# Editing a minibinder against FtsQ

Our target is the cell division protein FtsQ from Fusobacterium, possibly just one domain of it: MIPSQFLNLDIFKIKKINIGENSKILNEELSAVAEKIYDKSIWQIDMKKLKQELSKDIRLESVEISHDKVGELNFKVEEKELLYYAQIGERIYLMDKKGEVFGYFNERDKMSLPLLVSKDGKNVSSLVEVLSNLQEYSFYDSISQIYEVDRNRIDIILIDGTKIFTNTSVDKKKYKVAMALYFEIIKNKKIAYMDLRFQDFIIRYVEDDNGR

Our starting point is this 73-residue minibinder: MFRERLEEKLEEAKERVRESTGPDNMKATVKRVIRAGEYYFLEVEVDTDDGPYYVFFAYDEDDDDDEFLYEYE

Predicted starting complex, target first:
């Protein structure tokens, strides 16, 4: 047991806390934590517990706390990346690449991102899988919505109104071929839907726009 | 023979429309071949009581294997 007079030596007190570049809100919260531990002895701080408390923030991908110099702490946090919006039931959430929700949608901060629609959230992983197979292709930027119709049908809605019928069995290569076909056809015709679920490509045009 | 392949593709096109949407009365005709990027597509028009559907069969002219990309077992 270290005597309390050694625990209070000024050399062991935290005099500087380095917080990296993060979002404004996260930095404000980290600064508030820093104020609570400033000028406390390093021996008074349970670093494992502090890391555990910071890690409870669902906005964070990871947390690391280190001290490289006597009297200095470094907070290294990694924020989750917003990739999707997700409507689960009646609420819209912020969602990362893993399909994990980490916040609520705010209309004032709306970005142009795909909206995953799920009644109960059970099928989100399938929707994320389909989106990940499309992420490298240029028409990914045209995706408005994605939702499951049934076990064998996932619908993608593009911003031009085109529907794509797909499922988790359709591989990346077929999306590359489908994209080439899509861009060629839309030069002259408006597509109602494109069905990718079979060996071939089935297309239905918008009847009033037969590419005349 | 490419002709035998075309007749096979006409029947495949009707089956794909039936599997996708379910109409029963169908007539399939070859519409054209189109080029899209590095791919060629045989376009088959499937006329139904519900209007026309279009089935596209992809192939790569430079590939010496088979003429169509998606002929899986």
């Amino acid at each position: 047991m270290i005597p309390s007079q050694f625990l209070n030596l000024d050399i062991f007190k935290i005099k500087k806390i380095n917080i990296g570049e993060n979002s404004k809100i996260l930095n404000e919260e980290l600064s508030a934590v820093a104020e609570k531990i400033y000028d406390k002895s390093i021996w008074q701080i349970d670093m494992k517990k502090l890391k555990q408390e910071l890690s409870k923030d669902i906005r964070l991908e990871s947390v690391e706390i280190s001290h490289d110099k006597v009297g200095e702490l470094n907070f290294k946090v990694e924020e989750k990346e917003l990739l999707y919006y997700a409507q689960i039931g009646e609420r819209i959430y912020l969602m990362d690449k893993k399909g994990e929700v980490f916040g609520y949608f705010n209309e004032r901060d709306k970005m142009s991102l795909p909206l995953l629609v799920s009644k109960d959230g059970k099928n989100v992983s399938s929707l994320v899988e389909v989106l990940s197979n499309l992420q490298e292709y240029s028409f990914y930027d045209s995706i408005s919505q994605i939702y499951e119709v049934d076990r064998n049908r996932i619908d993608i809605i593009l911003i031009d109104g085109t529907k794509i019928f797909t499922n988790t069995s359709v591989d990346k290569k077929k999306y590359k071929v489908a994209m080439a076909l899509y861009f060629e056809i839309i030069k002259n015709k408006k597509i109602a839907y494109m069905d990718l679920r079979f060996q071939d490509f089935i297309i239905r045009y918008v009847e009033d726009d037969n590419g005349r | 023979m490419f002709r035998e392949r075309l007749e096979e593709k006409l029947e495949e096109a009707k089956e794909r429309v039936r599997e996708s949407t379910g109409p029963d009365n169908m007539k399939a005709t070859v519409k054209r071949v189109i080029r899209a990027g590095e791919y060629y597509f045989l376009e088959v028009e499937v006329d139904t009581d519900d209007g026309p559907y279009y089935v596209f069969f992809a192939y790569d002219e430079d590939d010496d294997d088979d003429e169509f990309l998606y002929e899986y077992e």

The site on FtsQ combines a helix, running through Val177, Ala180 and Leu181, with a loop around Asp200 and a strand from Phe201 to Tyr205. The binder's third strand pairs with that strand, and its first helix reaches the loop. Every residue I mention above number 73 belongs to the target, and the rest belong to the binder. All the structures and changes in binding here are computed, not measured.

## Trial 1: E12L

E12L leaves the binder's predicted hold on the target as it was. Glu12, in the first helix, sits near the target's Asp200, negative beside negative. Leucine removes that pairing but hardly reaches the aspartate, so the repulsion probably costs little. The starting design remains the current lead.

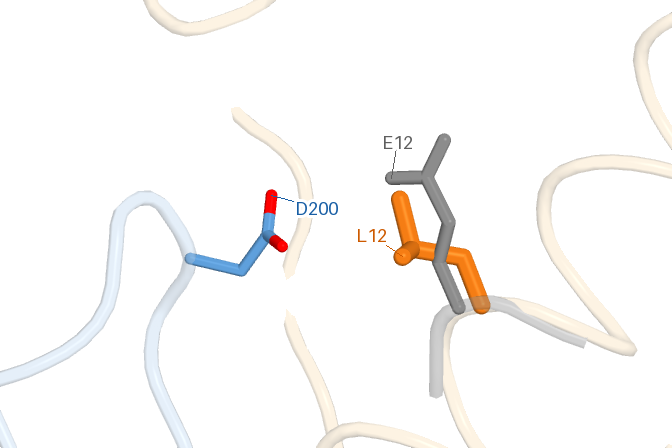
E12L beside Asp200, with the old side chain in gray, the new one in orange and the target in blue. Throughout, dashed lines are the polar contacts of just the one model drawn; the discussion ignores those that don't recur across predictions.

## Trial 2: E19H

Introducing E19H leaves predicted affinity unchanged. Further along that helix, histidine rests against the target's Phe198 as glutamate did, while the binder's Ser20 loses touch with that ring. We keep glutamate.

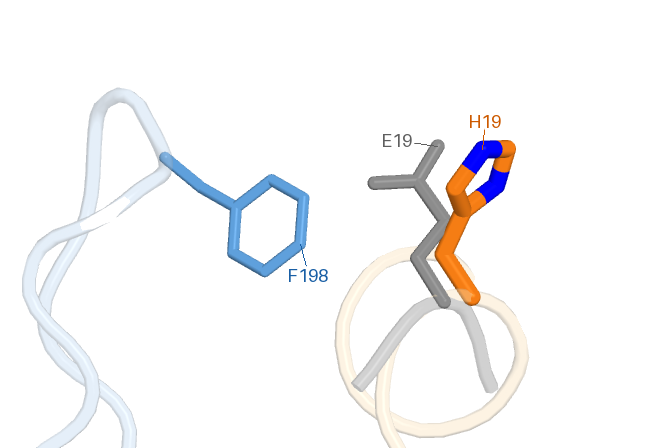
E19H with the target's Phe198.

## Trial 3: D50E

Here's the takeaway for D50E: predicted binding holds steady. This loop residue hydrogen-bonds to the target's Arg204 through the backbone, and the longer acid does the same. Asp50 stays.

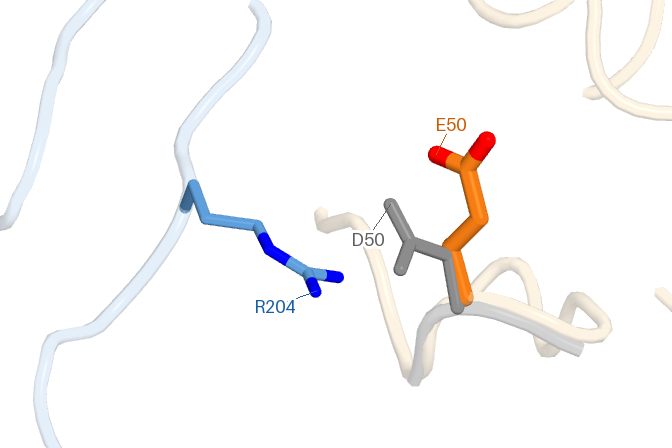
D50E with the target's Arg204.

## Trial 4: D50F

For D50F, the model expects binding to hold. We have traded a charge for an aromatic ring, yet the bond to Arg204 survives. The backbone seems to do the work here, and again we keep aspartate.

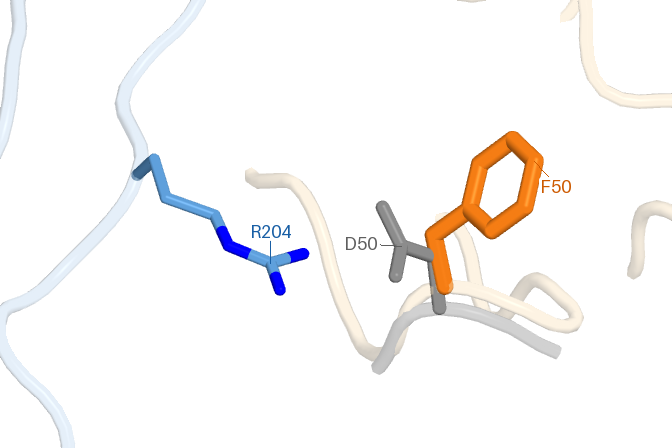
D50F with the target's Arg204.

## Trial 5: E19M

E19M leaves the modelled grip where it was. Methionine lies against Phe198 just as glutamate and histidine do, which suggests this contact is undemanding about chemistry. The current lead stands.

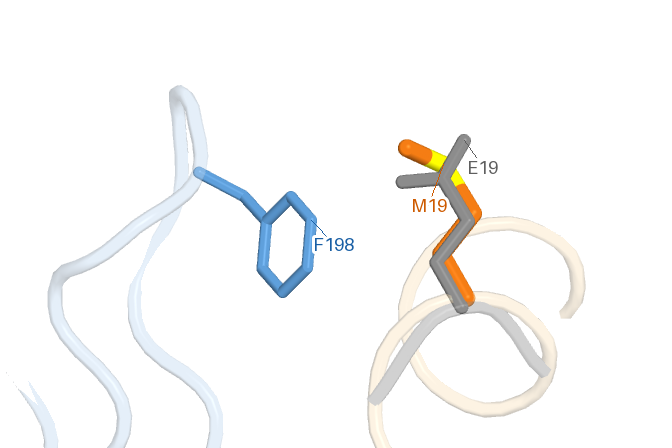
E19M with the target's Phe198.

## Trial 6: Y54F

Introducing Y54F makes no real difference to predicted affinity. In the third strand, phenylalanine keeps both the backbone pairing with the target's Ile203 and the ring contact with Tyr205. The hydroxyl looks dispensable, but nothing is gained, so Tyr54 stays.

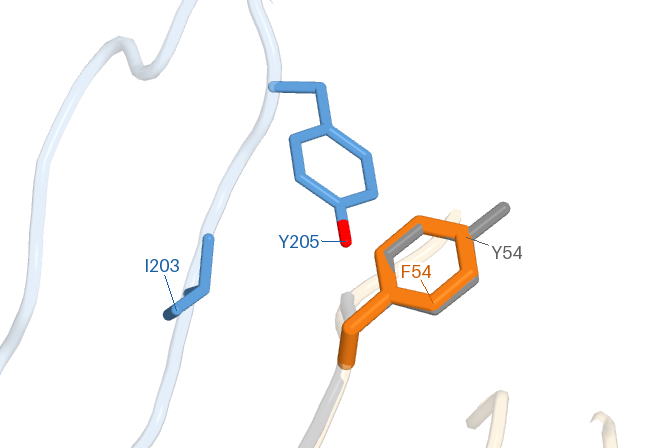
Y54F with the target's Ile203 and Tyr205.

## Trial 7: A36G+F41S

The takeaway for A36G+F41S is that predicted binding holds steady. Ala36, in the first strand, meets the target's Ala180 and Glu184; Phe41, in the second, covers Val177, Leu181 and Phe201. The smaller replacements give up nearly all of this. The binder's Arg16 gains contact with Gln199, while Tyr70 loses Gln199 and Phe201. These contacts don't explain why so much lost packing is tolerated. Neither edit is kept.

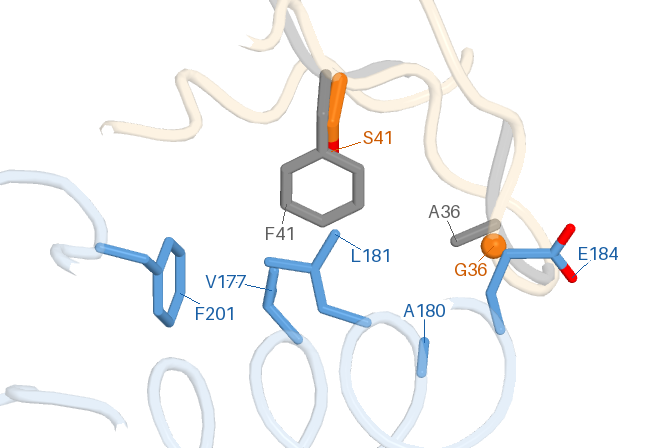
A36G+F41S with the target's Val177, Ala180, Leu181, Glu184 and Phe201.

## Trial 8: E12R+Y70F

With E12R+Y70F, the model expects binding to stay level. Arg12 replaces the acid near Asp200 and hydrogen-bonds to the target's Gln199. In the second helix, Phe70 keeps tyrosine's contacts with Lys174, Val177, Gln199 and Phe201, adding Lys173 and a backbone bond to Gln199. The extra contacts bring no evident benefit, and the current lead stands.

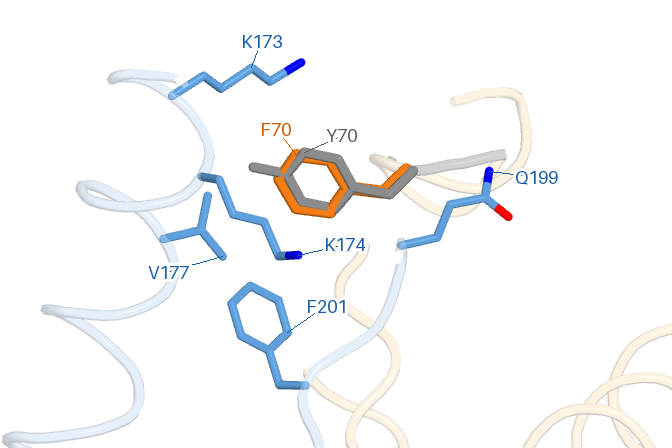
Y70F with the target's Lys173, Lys174, Val177, Gln199 and Phe201.

## Trial 9: Y39R

Y39R leaves the predicted hold no tighter or looser. In the second strand, Tyr39 leans on the target's Val177 and Ala180; arginine keeps only Val177. The binder also loses Glu38's salt bridge to Lys176 and Tyr70's contact with Phe201, so neither seems essential. We keep tyrosine.

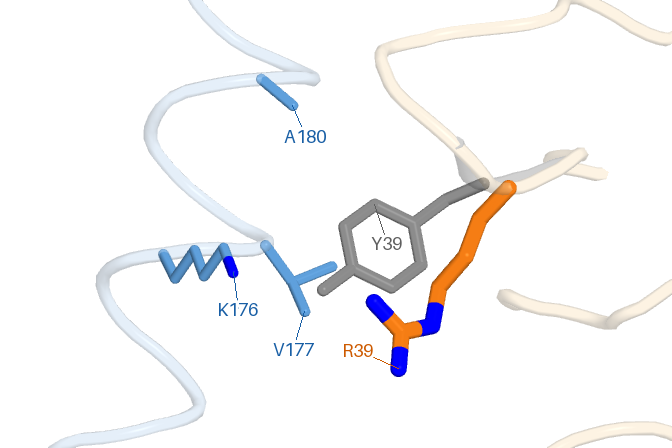
Y39R with the target's Lys176, Val177 and Ala180.

## Trial 10: F57T

Introducing F57T increases predicted affinity. Phe57, in the third strand, sets a hydrophobic ring against the target's charged Asp200. Threonine keeps the contact and adds a hydrogen bond, although Tyr70 slips off Phe201. A small hydroxyl-bearing side chain is plausibly a better partner for a carboxylate, and threonine also suits strands. This becomes the current lead.

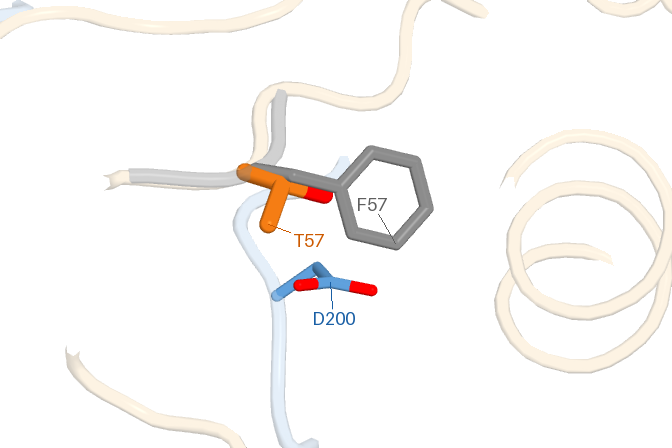
F57T with the target's Asp200.

## Trial 11: S20H+D65L

Here's the takeaway for S20H+D65L: predicted binding improves. Ser20, in the first helix, hydrogen-bonds to the target's Asp195 and touches Phe198, whereas histidine finds no consistent partner in this prediction. Loop position 65 has none before or after. Elsewhere, Tyr54 gains packing against Ile203, and Glu12 no longer sits close to Asp200. The contacts offer no clear explanation, and we can't credit either edit alone. Both join the current lead.

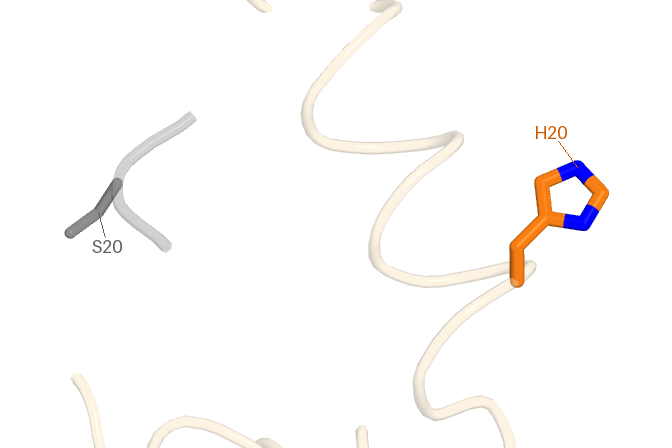
S20H, with the old binder laid onto the new pose and no target residue near enough to draw.

## Trial 12: Y53M

For Y53M, the model expects binding to hold. This third-strand tyrosine lies against the target's Ile202 and Arg204 and hydrogen-bonds to the arginine. Methionine keeps the packing without the bond, so covering that surface may be enough. Tyr54 also loses its packing against Ile203. We keep Tyr53.

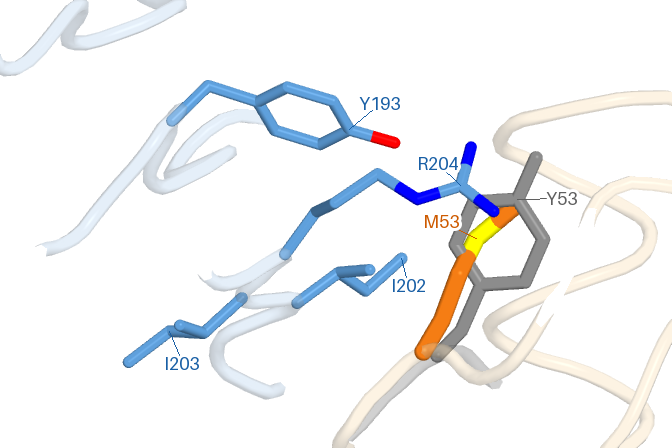
Y53M with the target's Tyr193, Ile202, Ile203 and Arg204.

## Trial 13: A36V+F41Y

A36V+F41Y leaves the predicted hold far looser than the current lead's. Val36 keeps the target's Ala180 but trades Glu184 for Leu181, which Tyr41 now misses while keeping Val177 and Phe201. The binder's Ile34 picks up Glu184 and Phe56 picks up Phe201, but Tyr39 loses Val177 and the Glu38 salt bridge breaks. Added bulk may disturb the fit against the target's helix, though we can't say which edit is responsible. Both are dropped.

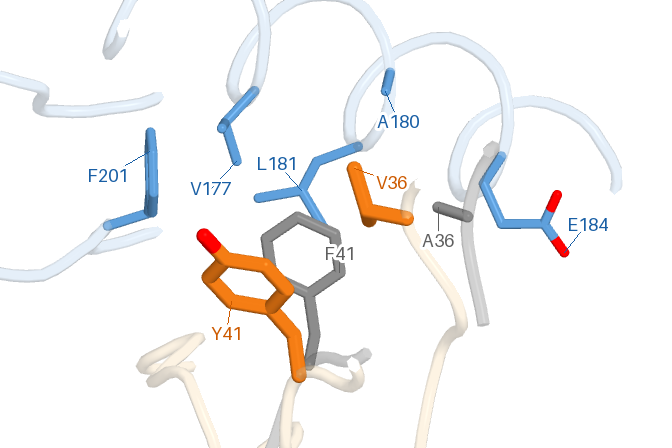
A36V+F41Y with the target's Val177, Ala180, Leu181, Glu184 and Phe201.

## Trial 14: R3G

Introducing R3G decreases predicted affinity. Neither arginine nor glycine makes lasting contact with the target, so the interface gives us no explanation. Glycine is a poor helix former and may unsettle the binder's first helix. Arg3 stays.

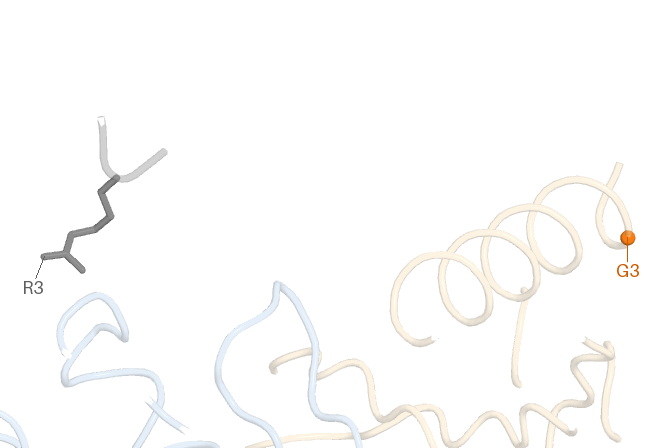
R3G, with the old binder laid onto the new pose and no target residue near enough to draw.

## Trial 15: F41V

The takeaway for F41V is that predicted binding deteriorates. Valine keeps the target's Leu181 but loses Val177 and Phe201, and Tyr54's packing against Ile203 goes too. It is tempting to blame lost hydrophobic coverage, but the even smaller serine was tolerated alongside Gly36 in an earlier design. The value of the ring may depend on its surroundings. We keep Phe41.

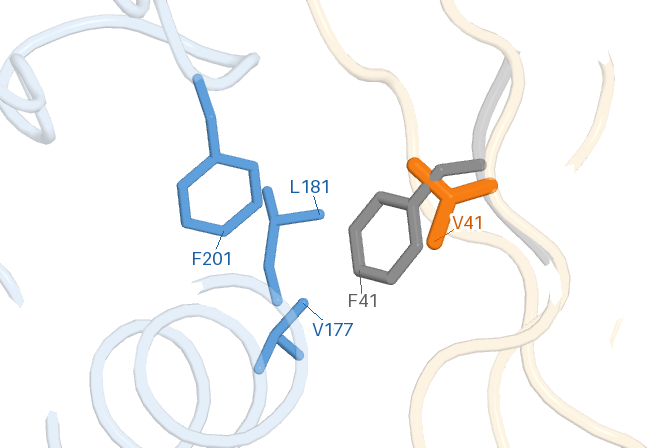
F41V with the target's Val177, Leu181 and Phe201.

## Trial 16: A36P+A58L

With A36P+A58L, the model expects binding to fall. Pro36 retains alanine's contacts with the target's Ala180 and Glu184. In the third strand, Ala58 only grazes Val177 and Phe201, while leucine settles against Val177. The Glu38 salt bridge disappears, though Y39R lost it without penalty. Proline may distort its strand, or leucine may crowd the interface; this trial can't separate them. Neither is kept.

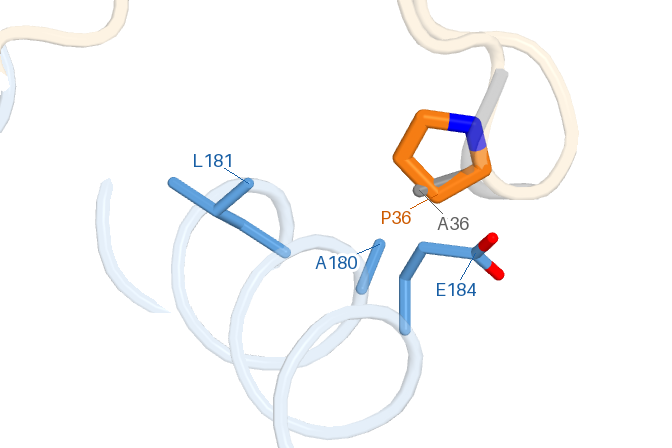
A36P with the target's Ala180, Leu181 and Glu184.

## Trial 17: F56Y

F56Y leaves the predicted hold tighter. Phe56, in the third strand, nestles against the target's Leu181, Ile185 and Ile203 and pairs its backbone with Phe201. Tyrosine preserves all of that and adds a hydrogen bond to Tyr205. Tyr53 loses its bond to Arg204 and Tyr54 its packing against Ile203, but the new hydroxyl, with a partner waiting, probably outweighs this. The edit joins the current lead.

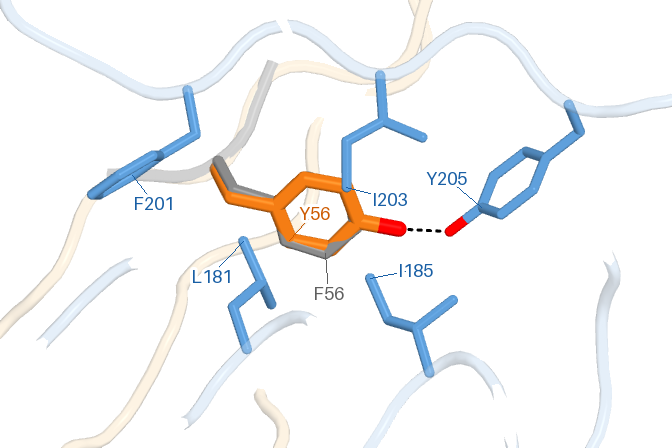
F56Y with the target's Leu181, Ile185, Phe201, Ile203 and Tyr205.

## The resulting design

Our best design carries S20H+F56Y+F57T+D65L, and its sequence is: MFRERLEEKLEEAKERVREHTGPDNMKATVKRVIRAGEYYFLEVEVDTDDGPYYVYTAYDEDDDLDEFLYEYE

It is predicted to bind far better than the start, with a confidently modelled interface. Here His20 does have partners: it touches the target's Phe165 and Ile202 and hydrogen-bonds to Tyr193 and Asp195. Those contacts were not evident when it was introduced, so treat them cautiously. Tyr70 and Tyr72 no longer appear among the binder's contacts.

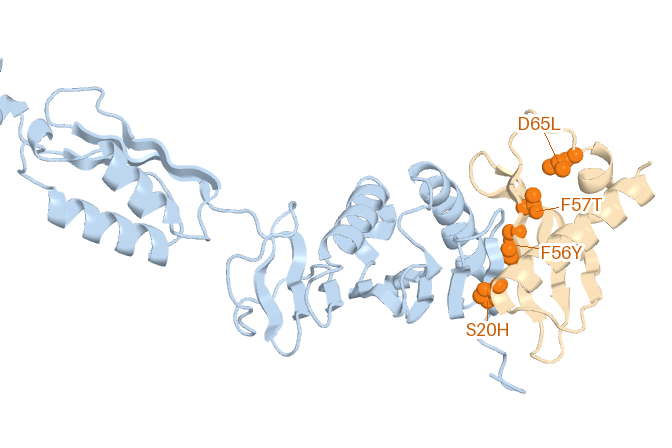
The whole final complex, with the target in pale blue, the binder in pale orange and the changed side chains as orange spheres.

## What this target wants

The predictions favor a binder strand that pairs with FtsQ's Phe201 and Ile203 through positions 56 and 54. At 56 they favor tyrosine, with its ring against Leu181, Ile185 and Ile203 and a bond to Tyr205. At 57 they favor threonine, small and polar, facing Asp200, which also forms a salt bridge with the binder's Arg16. Histidine at 20 and leucine at 65 are supported only as a pair.

Against the target's helix, the safest predicted choice is a small residue at 36 with phenylalanine at 41. Positions 12, 19, 39, 50, 53 and 54 accept the alternatives tried, without gain. The predictions argue against valine at 41, the bulkier pairs A36V+F41Y and A36P+A58L, and glycine at position 3, even though that position makes no lasting contact with the target.